Substitutions in a minibinder against a DUF695 domain-containing protein

The target is a DUF695 domain-containing protein from Massilia eburnea, and the sequence used may represent a single domain of it.

Target sequence: MLSYLTAQLKYQDMPLALRVRPYAEDDEIWQRLPHLVTLTHTLEEVLSDGMPMPDYNDTLFEFDGDVHDAVLADGEVFLVETFNGRRTYYACVSSTARAEKALQGLISRYATHDLQMGGKRNHAQKFYQRYRQDFKWPIAGDT

Starting minibinder, 67 residues: MKKKRIYRVEVTLTVVTVDESGKEDYVIFNFVVVTSNLEKLLNKIEKWARDLEEGYGGTVKIKLKIE

In silico complex, binder last:
């Protein structure tokens, strides 16, 4: 069973950290979960390179889990990107309306976080494939 | 009595590339695989490492922690 994959690299001379669910190339998830929804957290305490301060980052563990849980009824988070003072959660979902409603509830609950939703219908697969093509992470499944 | 052994394998693939000035750059992938078949996993890891070498135009260092 393949767990999360993390990646660490330099992009524009700054650190970039990724956490991803590496789907197989022929994965049918995109038929069930075609829509892209995002939640961007502008981080409150960052180092000069844009990564969160370690003690502050530890405080985000519960919020991170709550983001994943908020979308589970309608989909799943497949990519978390930390770069330049922002952490963005990318989810593939079956209903943008229901996922956005769940995320709005989360935004209200975490009023001290600077959070912004986004998304694009029918773009989850294209986004995942383009992002993976750029960063080339290992594939989860065998053929 | 034999028990089926389950391995927890932490895999680190470090891609080393050299930029135009001759300076090394790194891309680091880390993941965990739980498996009962180490040989099959090692074959997949070799394939993943080879694919990364081709994709980035570099070499890959493999580190495994097996429990």
């Amino acid at each position: 069973m393949l767990s999360y994959l993390t990646a660490q690299l330099k992009y524009q001379d700054m650190p970039l950290a990724l956490r991803v669910r590496p789907y197989a190339e022929d994965d049918e998830i995109w038929q069930r979960l075609p829509h892209l929804v995002t939640l961007t957290h502008t981080l409150e305490e960052v180092l000069s390179d844009g990564m969160p301060m370690p003690d502050y980052n530890d405080t985000l563990f519960e919020f991170d889990g709550d983001v994943h849980d908020a979308v589970l009824a309608d989909g799943e988070v497949f990519l978390v990107e930390t770069f330049n003072g922002r952490r963005t959660y990318y989810a593939c979902v079956s209903s943008t309306a229901r996922a956005e409603k769940a995320l709005q509830g989360l935004i209200s609950r975490y009023a001290t976080h600077d959070l912004q939703m986004g998304g694009k219908r029918n773009h989850a697969q294209k986004f995942y494939q383009r992002y993976r093509q750029d960063f080339k992470w290992p594939i989860a499944g065998d053929t | 009595m034999k028990k089926k052994r389950i391995y927890r394998v932490e895999v680190t693939l470090t891609v080393v590339t050299v930029d135009e000035s001759g300076k090394e750059d790194y891309v680091i992938f880390n993941f965990v695989v739980v498996t009962s078949n180490l040989e099959k996993l090692l074959n997949k890891i070799e394939k993943w490492a080879r694919d990364l070498e081709e994709g980035y135009g570099g070499t890959v260092k493999i580190k495994l922690k097996i429990e």

The site combines a strand near the target's N terminus, L5 to K10, with its C-terminal stretch, D134 to T143, which runs from a helix into a loop. The binder's second strand pairs with the target strand, and its first helix lies against the C-terminal stretch. All structures here are computer models, and every outcome is a prediction drawn from them, with nothing measured.

Each mutant is made from the reference, the best design up to that point, and compared with it. Target residues are marked as such; all others belong to the binder.

1. W to D at position 48 is expected to help greatly. In the helix, W48 packs against target P138 and I139 and hydrogen-bonds to the I139 backbone, whereas D48 keeps only the P138 contact. One turn away, K44 gives up its salt bridge to target D142, takes over the bond to I139 and packs against target G141. The small acidic side chain may leave room for the lysine and help position it. This mutant becomes the reference.

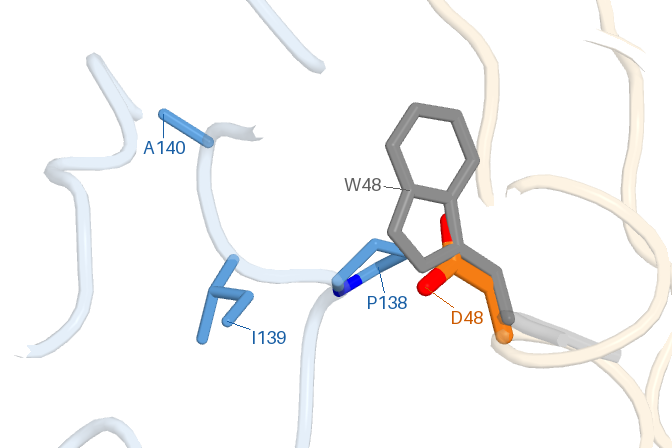
W to D at position 48 near target P138, I139 and A140, with the old side chain in gray, the new one in orange and target residues in blue. The close-ups each come from a single predicted structure, whose polar contacts are dashed; some don't hold up in repeat predictions, and the text doesn't count them.

2. N to T at position 30 has no appreciable predicted effect. Either residue pairs with target T6 through a hydrogen bond between backbones, which needs no particular side chain. The reference keeps N30.

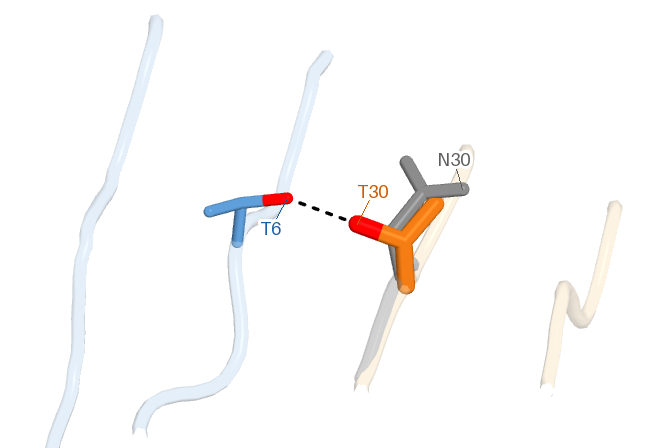
N to T at position 30, beside target T6.

3. With E to K at position 24, V to A at 27, V to L at 33 and L to F at 42, the modelled interface improves. On the strand, L33 packs against target T143, where V33 only grazes target M1, and A27 preserves the contact with target L9. F31 also picks up packing on target P138. Neither position 24 nor 42 has a stable target contact before or after. The added packing could explain the gain, but no single substitution can be credited. All four enter the new reference.

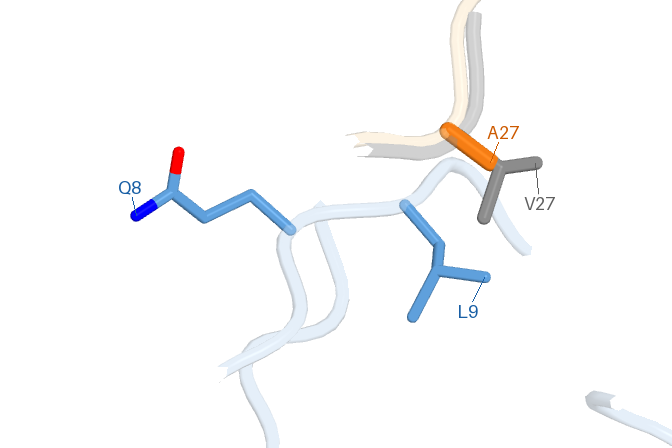
V to A at position 27, with target Q8 and L9.

4. D to F at position 48 is computed to be strongly unfavorable. F48 still packs on target P138, but K44 loses its hold on target I139 and G141, and K40 leaves target D142. As with the original tryptophan, a bulky ring here seems to keep K44 from the loop backbone. D48 stays.

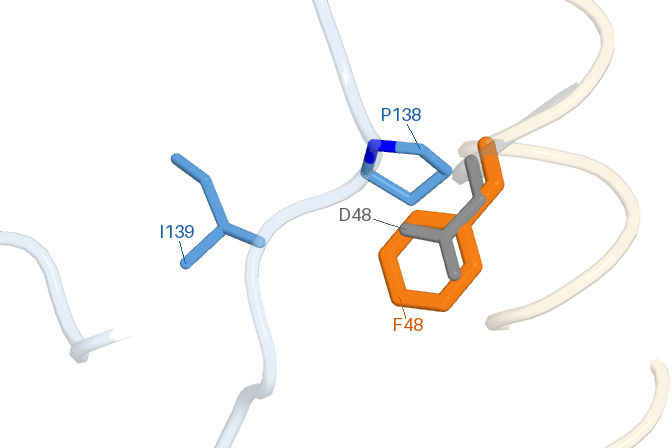
D to F at position 48, with target P138 and I139.

5. The mutant with A to G at position 27, V to L at 32, L to F at 41 and K to V at 44 is much less likely to bind, by the model. V44 makes none of the lysine's contacts with target I139, G141 and T143, and K40 parts from target D142. G27 only brushes the target strand, L32 remains peripheral and F41 has no lasting contact. New packing forms on target L9 and A140, but the loosened hold on the loop probably outweighs it. The reference is unchanged.

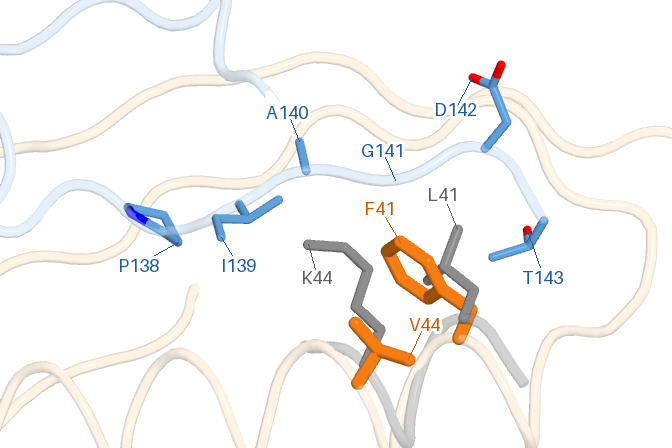
K to V at position 44 and L to F at 41, with target P138 to T143.

6. For N to F at position 30, L to A at 41, K to R at 44 and Y to F at 56, the predicted effect is strongly negative. R44 trades the lysine's contacts for a hydrogen bond to the target A140 backbone and a salt bridge to target D142. F56, lacking a hydroxyl, loses the bond to the target F135 backbone. F30 keeps the strand pairing, and A41 loses a faint contact. K40 leaves the loop, and L52 replaces F29 on target P138. The lost hydrogen bonds are plausible causes, though the four changes cannot be separated. None is retained.

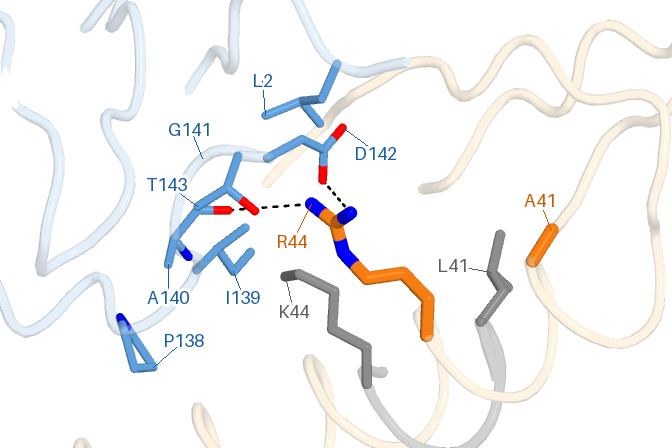
K to R at position 44 and L to A at 41, with target L2 and P138 to T143.

7. F to V at position 29 is expected to hurt severely. F29 reaches from the strand to target A7, W137 and P138, joining both parts of the site. With valine the model cannot place the binder reliably, so its contacts are uncertain. The short side chain presumably cannot fill this hydrophobic space, and F29 is kept.

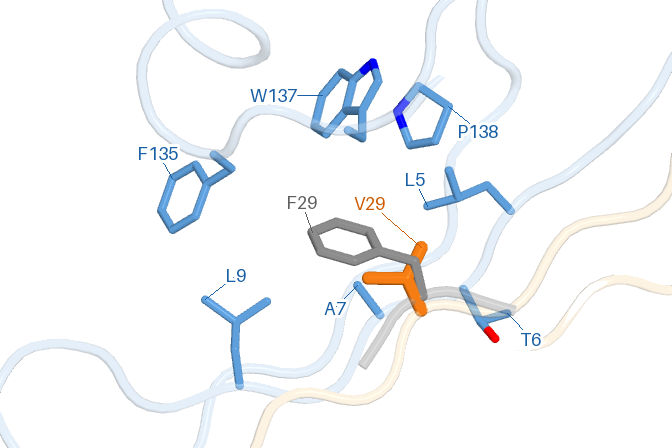
F to V at position 29, among target residues including A7, W137 and P138.

8. With Y to P at position 56, the modelled interface deteriorates sharply. Y56 hydrogen-bonds to the target F135 backbone and packs against target F135 and K136, while P56 merely grazes K136. Target L9 also passes from A27 to F29. Proline offers neither an aromatic face nor a hydroxyl, and it may distort the helix too. The tyrosine remains.

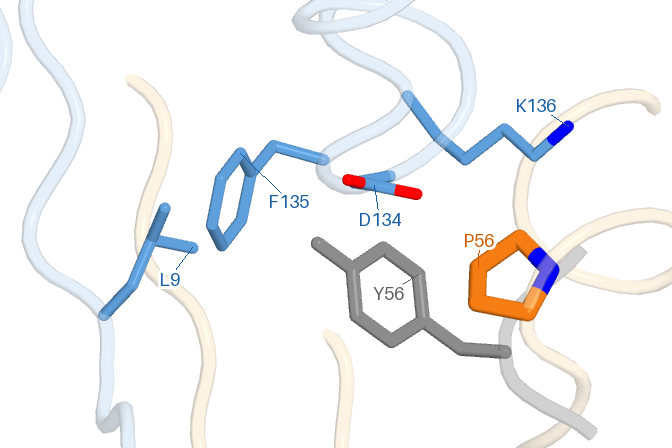
Y to P at position 56, with target L9, D134, F135 and K136.

9. Y to T at position 26 is computed to be neutral. Both strand residues sit at the margin of target Q8, L9 and K10, so the ring appears to add little. The reference keeps Y26.

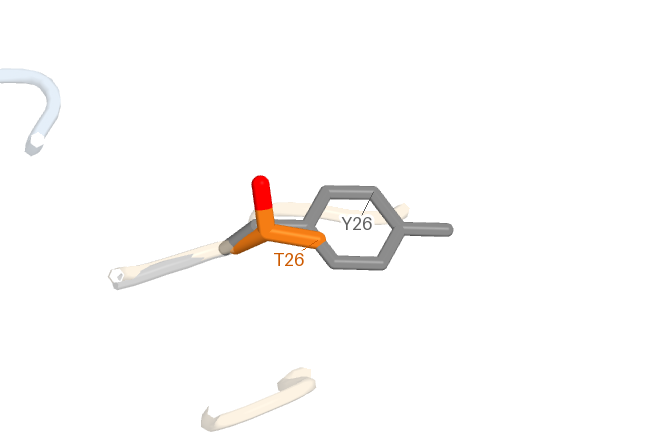
Y to T at position 26, with no target residue near enough to be drawn.

10. L to I at position 13 leaves predicted binding about the same. This residue, in the first strand, loses a faint contact with target P138. F29 also leaves P138 and replaces A27 on target L9, so this small rearrangement is apparently tolerated. The substitution is not adopted.

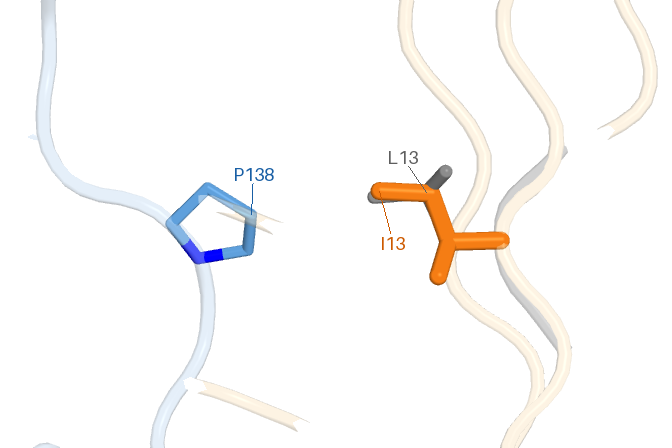
L to I at position 13, near target P138.

11. The combination of F to L at position 31, V to L at 34, L to F at 41 and D to E at 48 is computed to be highly unfavorable. L31 keeps target L5 but loses target P138, L34 turns from the fringe of target T143 to target M1, and F41 has no stable contact. E48 adds packing and a hydrogen bond at target I139, while L13 and L52 gain contacts with P138. However, K40 leaves target D142, and both K40 and K44 leave T143. Releasing the end of the loop may cost more than the new contacts supply. The reference stands.

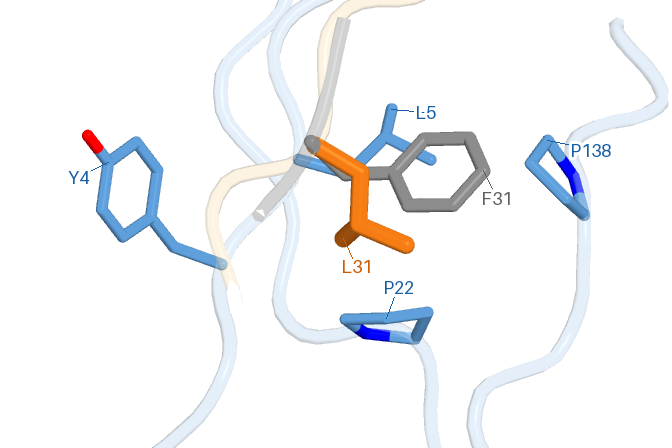
F to L at position 31, with target Y4, L5, P22 and P138.

12. Together, Y to K at position 26, F to Y at 31, T to V at 35 and G to N at 55 are expected to hurt considerably. K26 stays marginal, Y31 keeps target L5 and P138, and N55 adds packing on target K136. V35 resembles threonine in shape but has no hydroxyl, and the hydrogen bond to the target T143 backbone disappears. K40 also loses target D142, and K44 loses target G141. A less secure loop is a likely explanation, though no one substitution is isolated. All four are discarded.

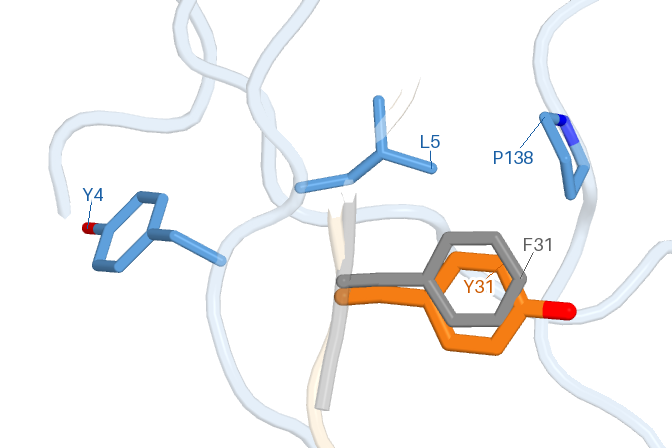
F to Y at position 31, with target Y4, L5 and P138.

13. The predicted effect of I to V at position 28 is negligible. The backbone hydrogen bond with target Q8 persists, and both β-branched residues suit a strand. I28 is retained.

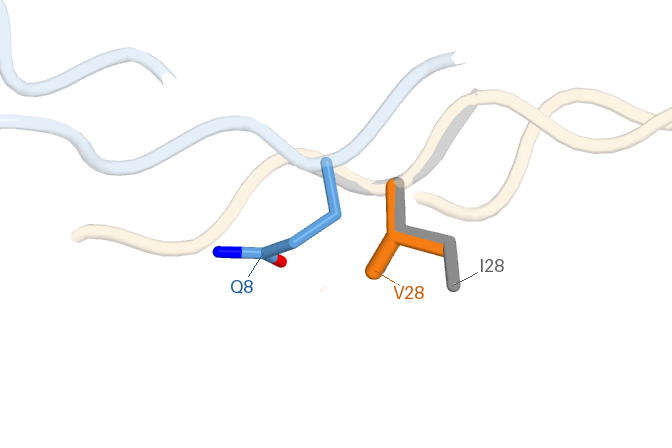
I to V at position 28, beside target Q8.

14. With Y to E at position 26, L to I at 41, L to N at 52 and G to A at 55, the design is far less likely to bind, by the model. E26 and I41 have little or no target contact. N52 gives up the leucine's packing on target K136, although A55 now meets that residue. Y56 loses its packing on target F135, and K40 leaves target D142. A polar residue at 52 may suit the lysine's hydrocarbon stem poorly, but it is not tested alone. The reference is kept.

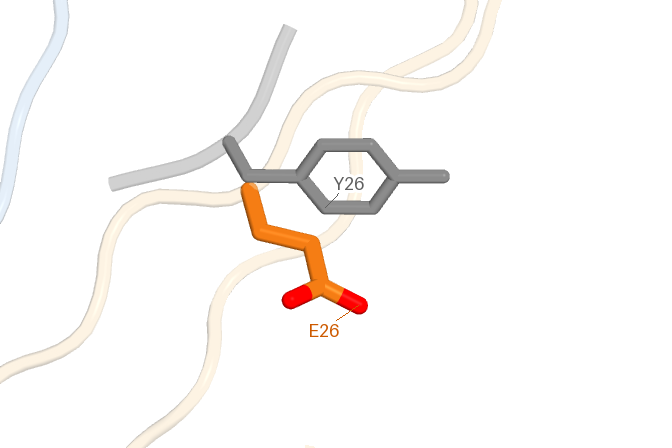
Y to E at position 26, where no target residue lies close enough to be shown.

15. A to Q at position 27, F to L at 31, K to R at 40 and Y to W at 56 have a negative predicted effect. Q27 adds a hydrogen bond to the target K10 backbone, D25 forms a salt bridge with K10, and R40 forms one with target D142. L31 retains target L5 and P138. W56 packs much as tyrosine does but lacks the bond to the target F135 backbone, and L52 leaves target K136. These losses may outweigh the new polar contacts, which compete with water. Nothing is carried forward.

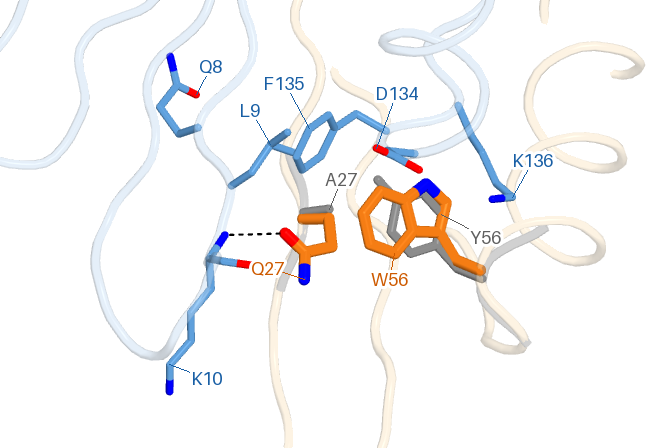
Y to W at position 56 and A to Q at 27, with target Q8 to K10 and D134 to K136.

16. L to G at position 41 is expected neither to help nor to hurt. Both helix residues lie at the edge of target T143. This tolerance suggests that the other substitutions matter more in mutants 5, 6, 11 and 14. L41 stays.

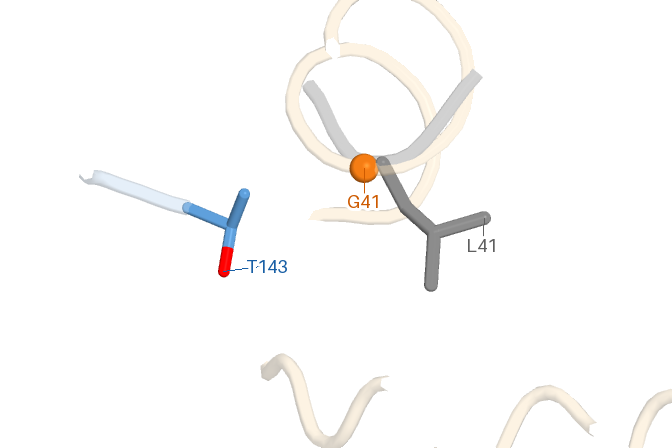
L to G at position 41, near target T143.

17. With K to H at position 44, the modelled interface deteriorates markedly. H44 still packs on target G141 but loses target T143 and the hydrogen bond to the target I139 backbone. The shorter, largely uncharged ring probably cannot stand in for a flexible chain ending in an amine. K44 is kept.

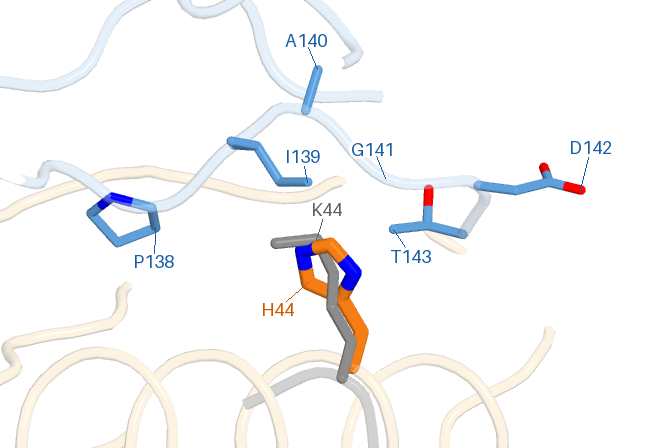
K to H at position 44, with target P138 to T143.

18. K to N at position 44 is computed to be very unfavorable. N44 only skims target G141 and D142. L52 shifts from target K136 to P138, Y56 loses its packing on target F135, and F31 gains target A140. Asparagine can donate hydrogen bonds but seems too short to make the one to target I139. The reference is unchanged.

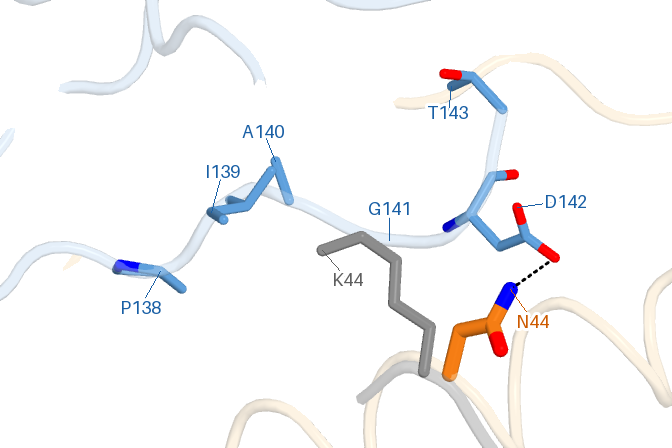
K to N at position 44, beside the target loop from P138 to T143.

19. The predicted effect of K to M at position 44 is strongly negative. M44 packs on target G141 but cannot donate the hydrogen bond to target I139. K40 loses target D142 and T143, and L52 loses target K136, while F31 gains target A140. Since methionine approaches lysine in length, reach alone appears insufficient without the amine. The lysine remains.

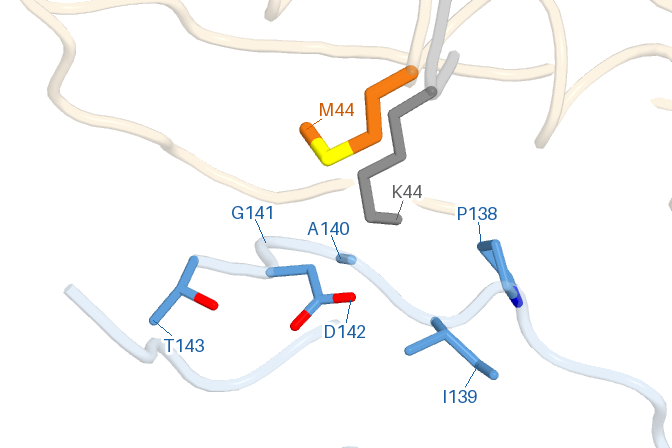
K to M at position 44, against target P138 to T143.

The best design overall is mutant 3, which carries K24, A27, L33, F42 and D48. It is predicted to bind far better than the starting design, and its interface is modelled with confidence.

Final sequence: MKKKRIYRVEVTLTVVTVDESGKKDYAIFNFVLVTSNLEKLFNKIEKDARDLEEGYGGTVKIKLKIE

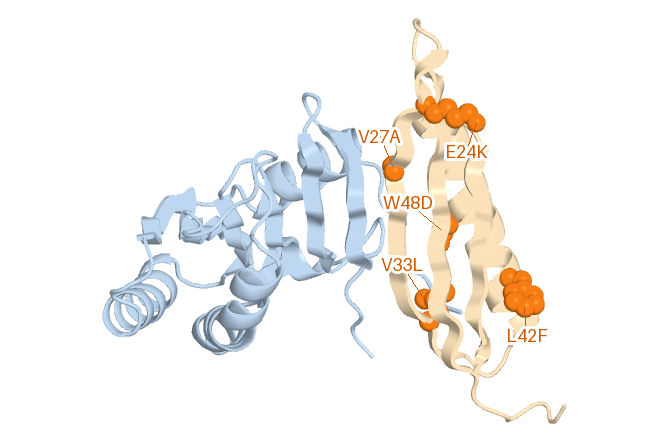
The final complex, with the target in pale blue, the binder in pale orange and the side chains that differ from the start as orange spheres.

The predictions favor a binder that pairs with the target strand while holding the C-terminal stretch along its length. Positions 28 and 30 pair through their backbones and tolerate the conservative changes tried, as do the marginal positions 13 and 26; position 41 even accepts glycine. Position 29 calls for a large hydrophobic side chain, here phenylalanine, spanning target A7, W137 and P138. A27, F31, L33 and L52 supply further nonpolar packing, although their individual contributions are unresolved.

Along the target's C-terminal stretch, the models favor well-placed hydrogen bonds to the backbone: lysine at 44 to target I139, tyrosine at 56 to target F135 and, less certainly, threonine at 35 to target T143. Aspartate is preferred at 48, and K40 rests on target D142 and T143. The changes predicted to be worth avoiding are an aromatic ring at 48, valine at 29, proline at 56 and any of the tested replacements for K44. Added salt bridges to target D142 or K10 do not rescue the mutants that gain them.